Design review of a nanobody against an Enorma HPr family protein

The target is an HPr family phosphocarrier protein from Enorma, and the sequence used here may represent just one domain of it.

Target sequence: MGTDGSCFATVTVRLPDGLHVALAYELAALIKTFDAKVSMRSWRREQAIRNGNDLLKLALRDGDSVDVSCSGSDAQALLDAVKGFLSGS

The site is mostly helical. One stretch of the target runs from Val21 to Thr33, another from Ala77 to Phe85, and loops add Phe34, Asp74 and Ser89. The binder is a nanobody of 115 residues, numbered sequentially along the chain and not by an antibody scheme.

Starting sequence: EVQLVESGGGLVQAGESLRLSCAASGSLDGALLSGWYRQPPGKQREGVAAILSRGQTFYAESVKGRFAISKANAKNTVYLQMNSLRPEDTAVYYCKVDTMDNEYWGQGTQVTVSS

A model of the two together, with the target as the first chain:
């Protein structure tokens, strides 16, 4: 990693039952693994993600488009992980 | 209630491999995530690798391609295979398990990589 920069992607959510409580907490636990911070924006809702409740506030449903911004030494790895979690890829 | 015990740490030369084990006192089937963290000398604890309940794995950029996390649910054990070790991998390594309500940490195992 040559840069502690920022990275960004727009992700289409592919979670048939949406980002419900159990998945939100699982994603929050995954995010804590990385030395990076993430914020997400869906429609008018934007959250810096520190816990599962922050994710629930976004009310993400299958098919939603979400903008994901990561910063920190693990920013790209975190971005890839969040994309994989939300989109199944 | 889950208790975690790490093992497999030690002193090795750069380029060598180690395998860490984390034995859990209860079933890991209910865990949302199991993972490994490390604390290098004089630095904050940082995440290394995670494995989700469904088996998906994730890695910090600094260890991608060198480390592999796995679990054996029948043994209630999480593993970290560490290949091509470097001096900067020197740290106390901690096992962590997250559930809906709690996070559980092991006591840590020292890994020292000399040049």
């Amino acid at each position: 990693m040559g840069t502690d920069g920022s990275c960004f992607a727009t992700v289409t959510v592919r979670l048939p039952d949406g980002l419900h409580v159990a998945l939100a907490y699982e994603l929050a636990a995954l995010i804590k693994t990385f030395d990076a911070k993430v914020s997400m924006r869906s429609w008018r809702r934007e959250q810096a993600i520190r816990n599962g409740n922050d994710l629930l506030k976004l009310a993400l449903r299958d098919g939603d488009s979400v903008d994901v911004s990561c910063s920190g030494s693990d920013a790209q790895a975190l971005l890839d992980a969040v994309k994989g979690f939300l989109s199944g890829s | 209630e889950v208790q975690l015990v790490e093992s497999g740490g030690g002193l090795v030369q750069a380029g060598e491999s180690l395998r860490l084990s984390c034995a859990a006192s209860g079933s890991l089937d209910g865990a949302l995530l199991s993972g490994w963290y490390r604390q290098p000398p004089g630095k904050q604890r940082e995440g290394v690798a995670a494995i989700l309940s469904r088996g998906q794995t994730f890695y910090a950029e600094s260890v991608k391609g060198r480390f592999a996390i796995s679990k054996a649910n029948a043994k209630n054990t999480v593993y970290l295979q560490m290949n091509s070790l470097r001096p900067e991998d020197t740290a106390v390594y901690y096992c962590k398990v997250d559930t809906m309500d709690n996070e559980y940490w092991g006591q840590g195992t020292q890994v020292t990589v000399s040049s």

All structures and binding effects here are computed, not measured, and may be mistaken. Each mutant is made from, and compared with, the best design so far, called the template.

The first mutant changes arginine 54 to lysine in CDR2 and aspartate 98 to glutamate in CDR3. Arg54 has no lasting contact with the target, while Asp98 rests against target Ala29. Predicted binding is improved, and this becomes the template. Glu98 keeps the Ala29 contact and forms a salt bridge with target Lys32, as binder Glu103 now does too. Lys54 stays out of contact, so the longer reach of glutamate is the likelier explanation, though the changes are not separated here.

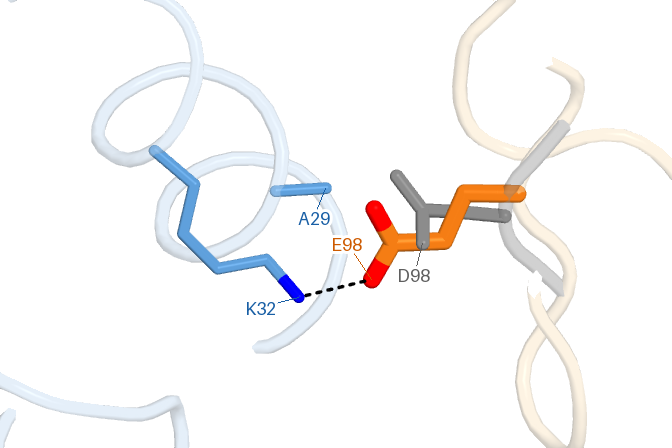
Aspartate 98 to glutamate beside target Ala29 and Lys32, with the old side chain gray, the new one orange and target residues blue. The close-ups each come from a single predicted structure, whose polar contacts are dashed; the discussion ignores those that don't recur across predictions.

The next mutant takes leucine 33 to serine in CDR1 and returns glutamate 98 to aspartate. Leu33 lies against target Ala29 and Leu30, and Glu98 pairs with target Lys32. Predicted binding is greatly reduced, so the template stays. No reliable bound arrangement emerges. Losing a hydrophobic side chain and shortening the acid could both contribute.

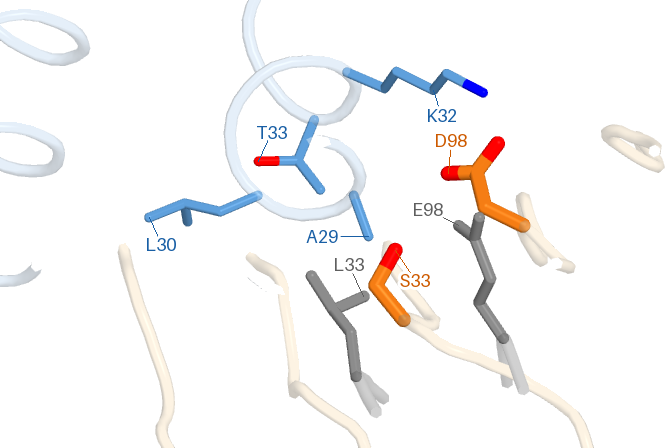
Leucine 33 to serine and glutamate 98 to aspartate, with target Ala29, Leu30, Lys32 and Thr33.

Phenylalanine 58 to tyrosine, in CDR2, is then paired with glutamate 98 to aspartate. Phe58 touches target Leu30 and Ala81, and Glu98 meets target Ala29 and Lys32. Predicted binding is essentially unchanged, and neither change is kept. Tyr58 makes the same contacts as phenylalanine, but Lys32 loses its salt bridges to binder positions 98 and 103. Either both changes matter little or their effects offset each other.

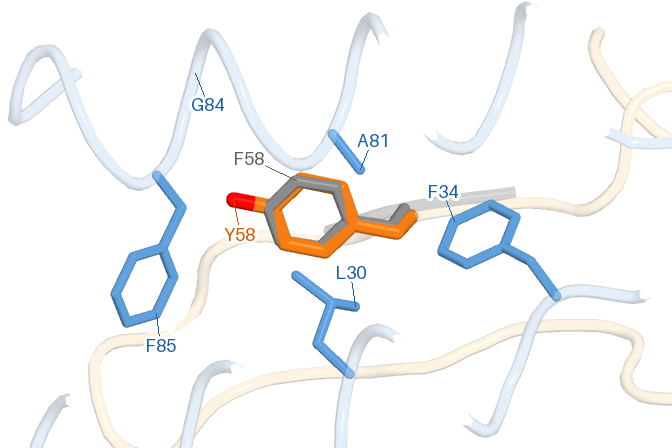
Phenylalanine 58 to tyrosine among target Leu30, Phe34, Ala81, Gly84 and Phe85.

Glutamine 56 to lysine alters a CDR2 residue that only grazes target Gly84, Phe85 and Ser89. The change is predicted to be harmless but no real help, and it is not adopted. Lys56 lies against Ser89 and hydrogen-bonds to its backbone. A bond at the very end of the target chain, probably competing with water, may be worth little.

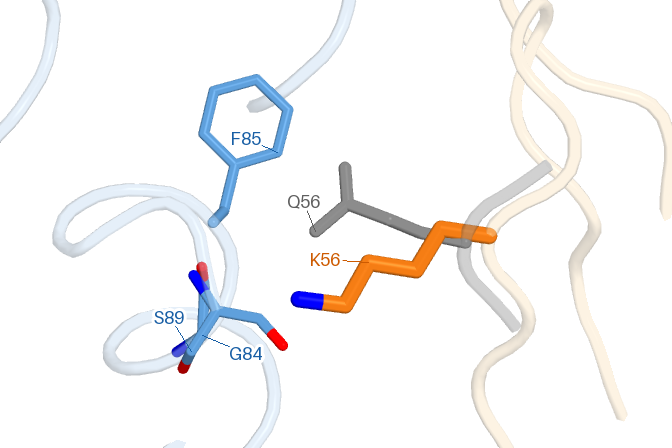
Glutamine 56 to lysine near target Gly84, Phe85 and Ser89.

Another CDR2 mutant combines serine 53 to phenylalanine with tyrosine 59 to aspartate. Ser53 hydrogen-bonds to target Glu26 through its backbone and side chain, while Tyr59 brushes target Phe34 and Ala77. The pair is predicted to be very harmful and is dropped. The nanobody can no longer be placed with confidence. Phenylalanine is bulky and has no hydroxyl to offer Glu26, which may be the cause, but replacing a ring with an acid at position 59 could also hurt.

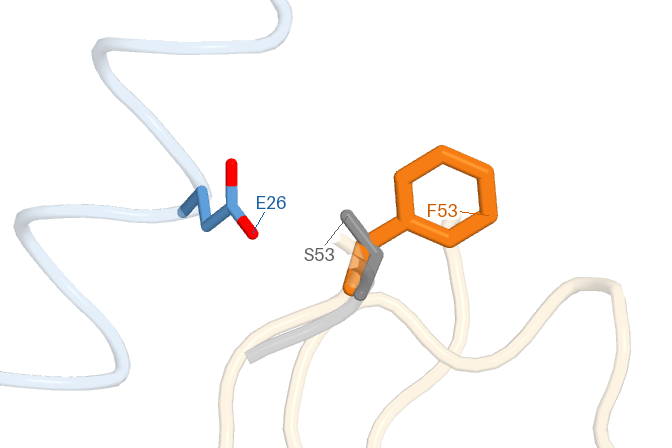
Serine 53 to phenylalanine, overlaid on the template's pose beside target Glu26.

Alanine 50 to valine comes with leucine 52 to tryptophan. Ala50 lightly touches target Leu30 and Thr33, and Leu52 sits against target Glu26, Leu30 and Phe85. Together they sharply reduce predicted binding, and the template is retained. There is no dependable complex to inspect. Both changes add bulk near Leu30, so crowding is a reasonable guess.

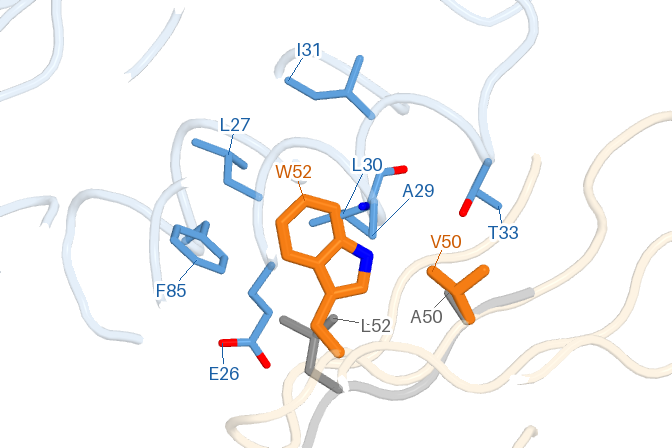
Leucine 52 to tryptophan and alanine 50 to valine, overlaid on the template's pose, with target residues including Glu26, Leu30, Thr33 and Phe85.

The following mutant changes phenylalanine 58 to methionine and, in CDR3, glutamate 103 to isoleucine. Phe58 covers target Leu30 and Ala81, and Glu103 forms a salt bridge with target Lys32. Predicted binding is much reduced, and the mutant is set aside. Its position on the target is uncertain. Giving up either the flat ring or the negative charge could be responsible.

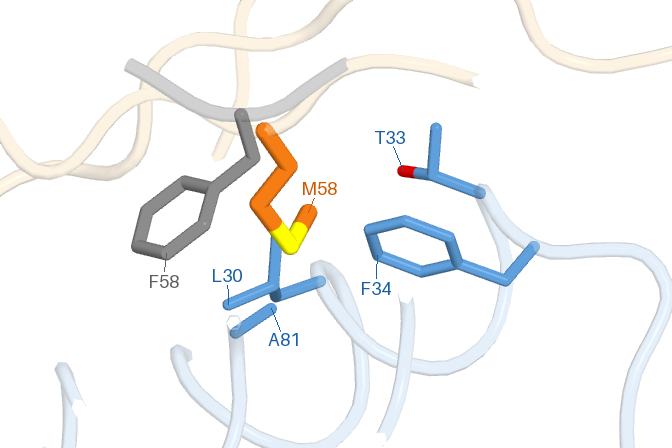
Phenylalanine 58 to methionine, overlaid on the template's pose, with target Leu30, Thr33, Phe34 and Ala81.

Phenylalanine 58 to tyrosine is now made alone, at the ring that meets target Leu30 and Ala81. It is predicted to be helpful and enters the template. Tyr58 touches the same residues, so the contacts do not explain the gain. The result does suggest that, in the earlier pairing, a benefit from tyrosine was cancelled by a cost from Asp98.

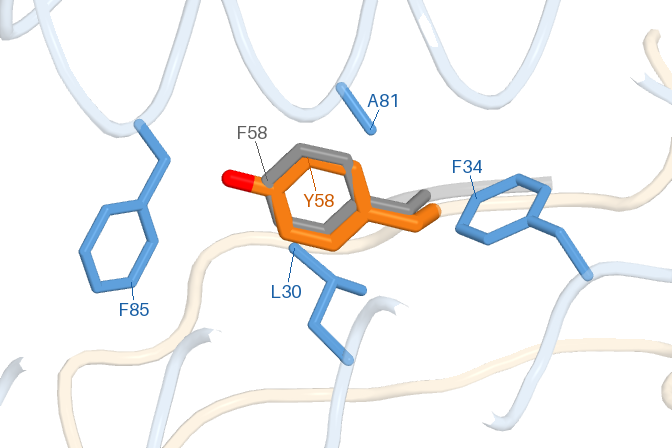
Phenylalanine 58 to tyrosine beside target Leu30, Phe34, Ala81 and Phe85.

Serine 53 to asparagine is tried with glutamate 98 to aspartate. The serine hydrogen-bonds to target Glu26, and the glutamate pairs with target Lys32. With these changes predicted binding is reduced, and neither is carried forward. Asn53 hardly meets Glu26, Asp98 keeps only its contact with target Ala29, and the backbone of binder Glu61 loses a hydrogen bond to target Asp74. Both replacements are polar, but they seem to lack the geometry these partners need.

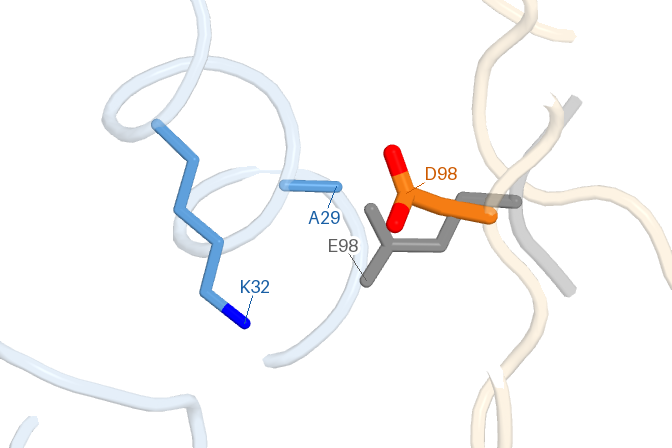
Glutamate 98 to aspartate beside target Ala29 and Lys32.

Glutamine 56 to lysine is next combined with threonine 57 to alanine. Neither old residue holds a consistent target contact in this template. Predicted binding is improved, and both changes are kept. Lys56 again rests on target Ser89 and bonds to its backbone, while Ala57 stays out of contact. Because lysine alone made no difference earlier, the gain may come from an effect of Ala57 on the loop, or from lysine acting together with Ala57 or Tyr58.

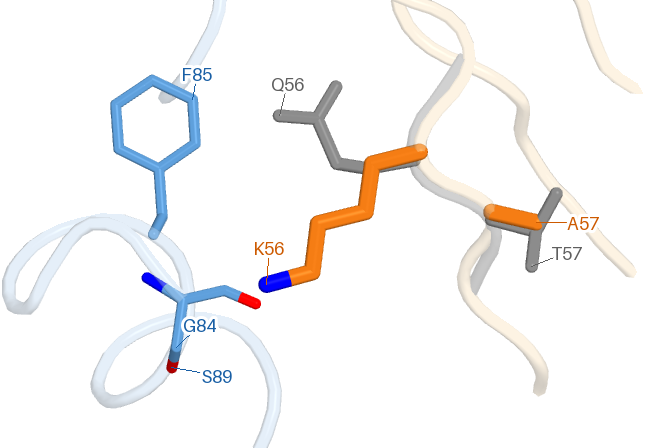
Glutamine 56 to lysine and threonine 57 to alanine, near target Gly84, Phe85 and Ser89.

A further mutant takes alanine 50 to serine and tyrosine 59 to phenylalanine. Ala50 now sits against target Thr33, and Tyr59 skims target Phe34 and Ala77. This combination is predicted to be harmful, so the template stands. Ser50 makes only faint contact with Thr33, as does Phe59 with Phe34. Binder Leu33 picks up Thr33, but the framework loses its hydrogen bonds from Tyr37 to the backbone of target Lys32 and from Glu61 to target Asp74. Adding one hydroxyl and removing another may shift how the whole nanobody sits.

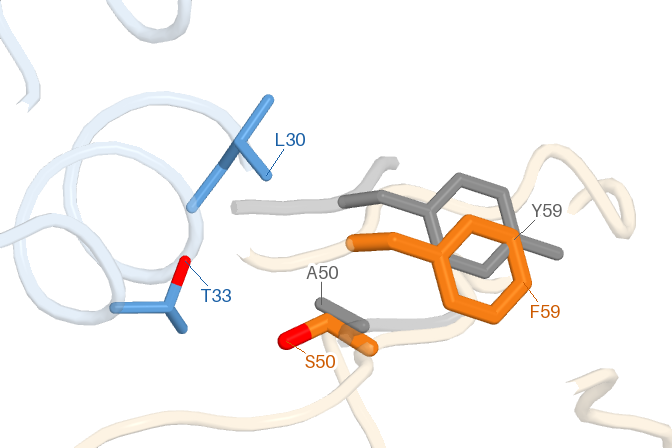
Alanine 50 to serine and tyrosine 59 to phenylalanine, with target Leu30 and Thr33.

In CDR1, aspartate 29 to serine is made along with serine 34 to leucine. Neither binder residue is in regular contact with the target. The pair improves predicted binding and joins the template. The new residues also make no lasting contact, so the interface offers no explanation. An indirect effect on loop shape or overall charge is possible.

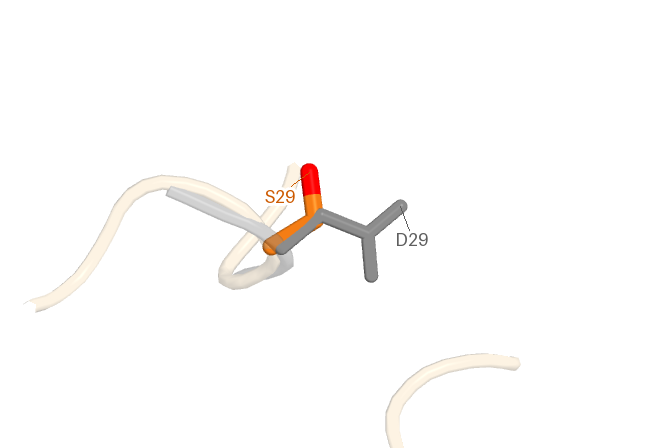
Aspartate 29 to serine, with no target residue near enough to be drawn.

Tyrosine 58 to tryptophan is paired with tyrosine 59 to serine. Tyr58 lies on target Leu30 and Ala81, while Tyr59 just reaches target Phe34 and Ala77. Predicted binding is strongly reduced, and both changes are discarded. No trustworthy placement is found. Tryptophan may be too large here, or the ring at position 59 may support the binding surface despite its marginal contacts.

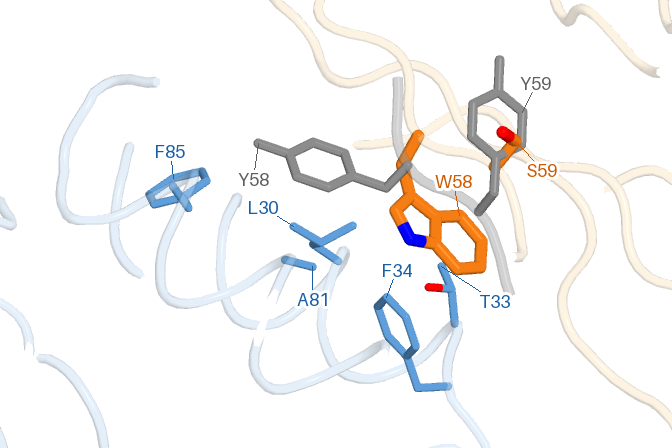
Tyrosine 58 to tryptophan and tyrosine 59 to serine, with target Leu30, Thr33, Phe34, Ala81 and Phe85.

Tyrosine 58 to serine is a single change at the same contact with target Leu30 and Ala81. It is predicted to be very harmful, and tyrosine stays. Ser58 touches target Phe34 instead, and binder Tyr37 loses its bond to the backbone of target Lys32. Serine is probably too small and polar to cover this nonpolar patch. Taken with the methionine and tryptophan mutants, which carried other changes, this points to a six-membered aromatic ring as the best fit.

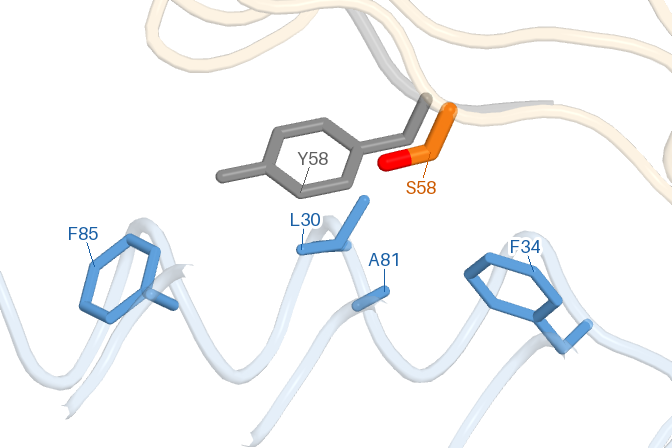
Tyrosine 58 to serine among target Leu30, Phe34, Ala81 and Phe85.

Leucine 32 to valine, in CDR1, accompanies alanine 50 to asparagine. Binder Leu32 leans on target Tyr25 and Glu26, and Ala50 on target Thr33. Predicted binding is reduced by a wide margin, leaving the template in place. Both new residues keep those partners, and binder Met100 gains target Val21. However, binder Leu33 leaves target Leu30, and binder Tyr37 and Lys56 lose their hydrogen bonds to the target backbone. The altered side-chain sizes may tilt the nanobody enough to disturb contacts elsewhere.

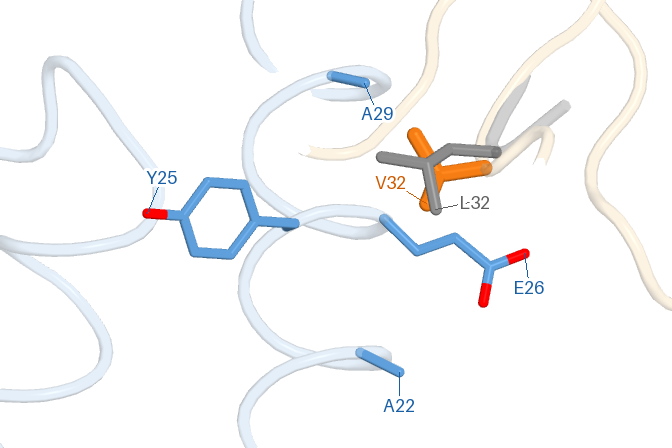
Leucine 32 to valine beside target Ala22, Tyr25, Glu26 and Ala29.

In CDR3, glutamate 98 to aspartate is combined with asparagine 102 to glycine. Glu98 engages target Ala29 and Lys32, whereas Asn102 has no persistent target partner. The changes are predicted to be highly harmful and are not kept. Asp98 retains Ala29 but loses the salt bridge, and binder Leu52 loses target Leu30. The shorter acid probably contributes, but some earlier mutants carrying it fared less badly, so glycine may add a cost by loosening the loop.

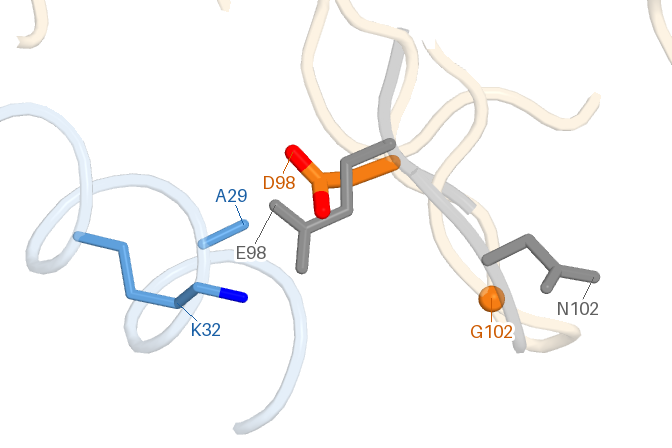
Glutamate 98 to aspartate and asparagine 102 to glycine, with target Ala29 and Lys32.

The best design overall is the template carrying Ser29, Leu34, Lys54, Lys56, Ala57, Tyr58 and Glu98. Its predicted binding is greatly improved over the start, and its interface is modelled with confidence.

Final sequence: EVQLVESGGGLVQAGESLRLSCAASGSLSGALLLGWYRQPPGKQREGVAAILSKGKAYYAESVKGRFAISKANAKNTVYLQMNSLRPEDTAVYYCKVETMDNEYWGQGTQVTVSS

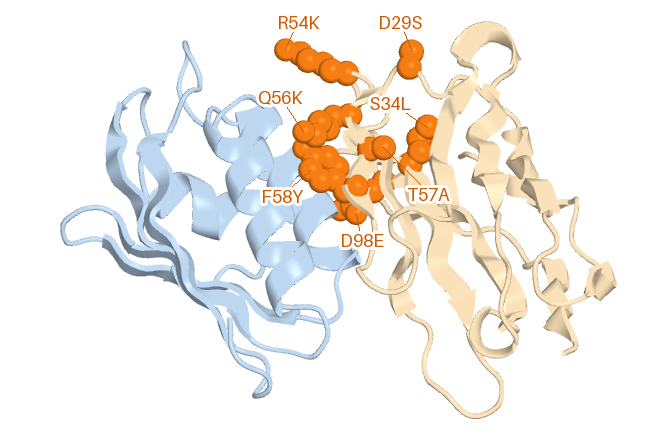
The whole final complex, with the target pale blue, the binder pale orange and the side chains that differ from the start as orange spheres.

The predictions favor a binder that covers the target's nonpolar patch of Ala29, Leu30, Ala81 and Phe85 with closely sized side chains. Here these are Leu33, Leu52 and a ring at position 58, where tyrosine does better than phenylalanine. Beside them, the small binder Ala50 fits against target Thr33, and binder Leu32 and Met100 meet target Tyr25.

Around that patch, they favor polar groups of suitable reach: Ser53 for target Glu26, and glutamates at 98 and 103 for target Lys32. The framework also takes part, with Tyr37 bonding to the backbone of target Lys32, Glu61 to target Asp74, and Lys64 pairing with target Asp80, although none of these is tested directly. Binder Lys56 reaches target Ser89 but shows no predicted benefit alone.

The clearest things to avoid are a small polar residue at binder position 58 and the shorter acid at 98. The predictions also disfavor larger residues at 50, 52 and 53, smaller ones at 32 and 33, glycine at 102, and replacement of Tyr59 or Glu103. Those cautions all come from paired changes, so the share belonging to each position remains uncertain.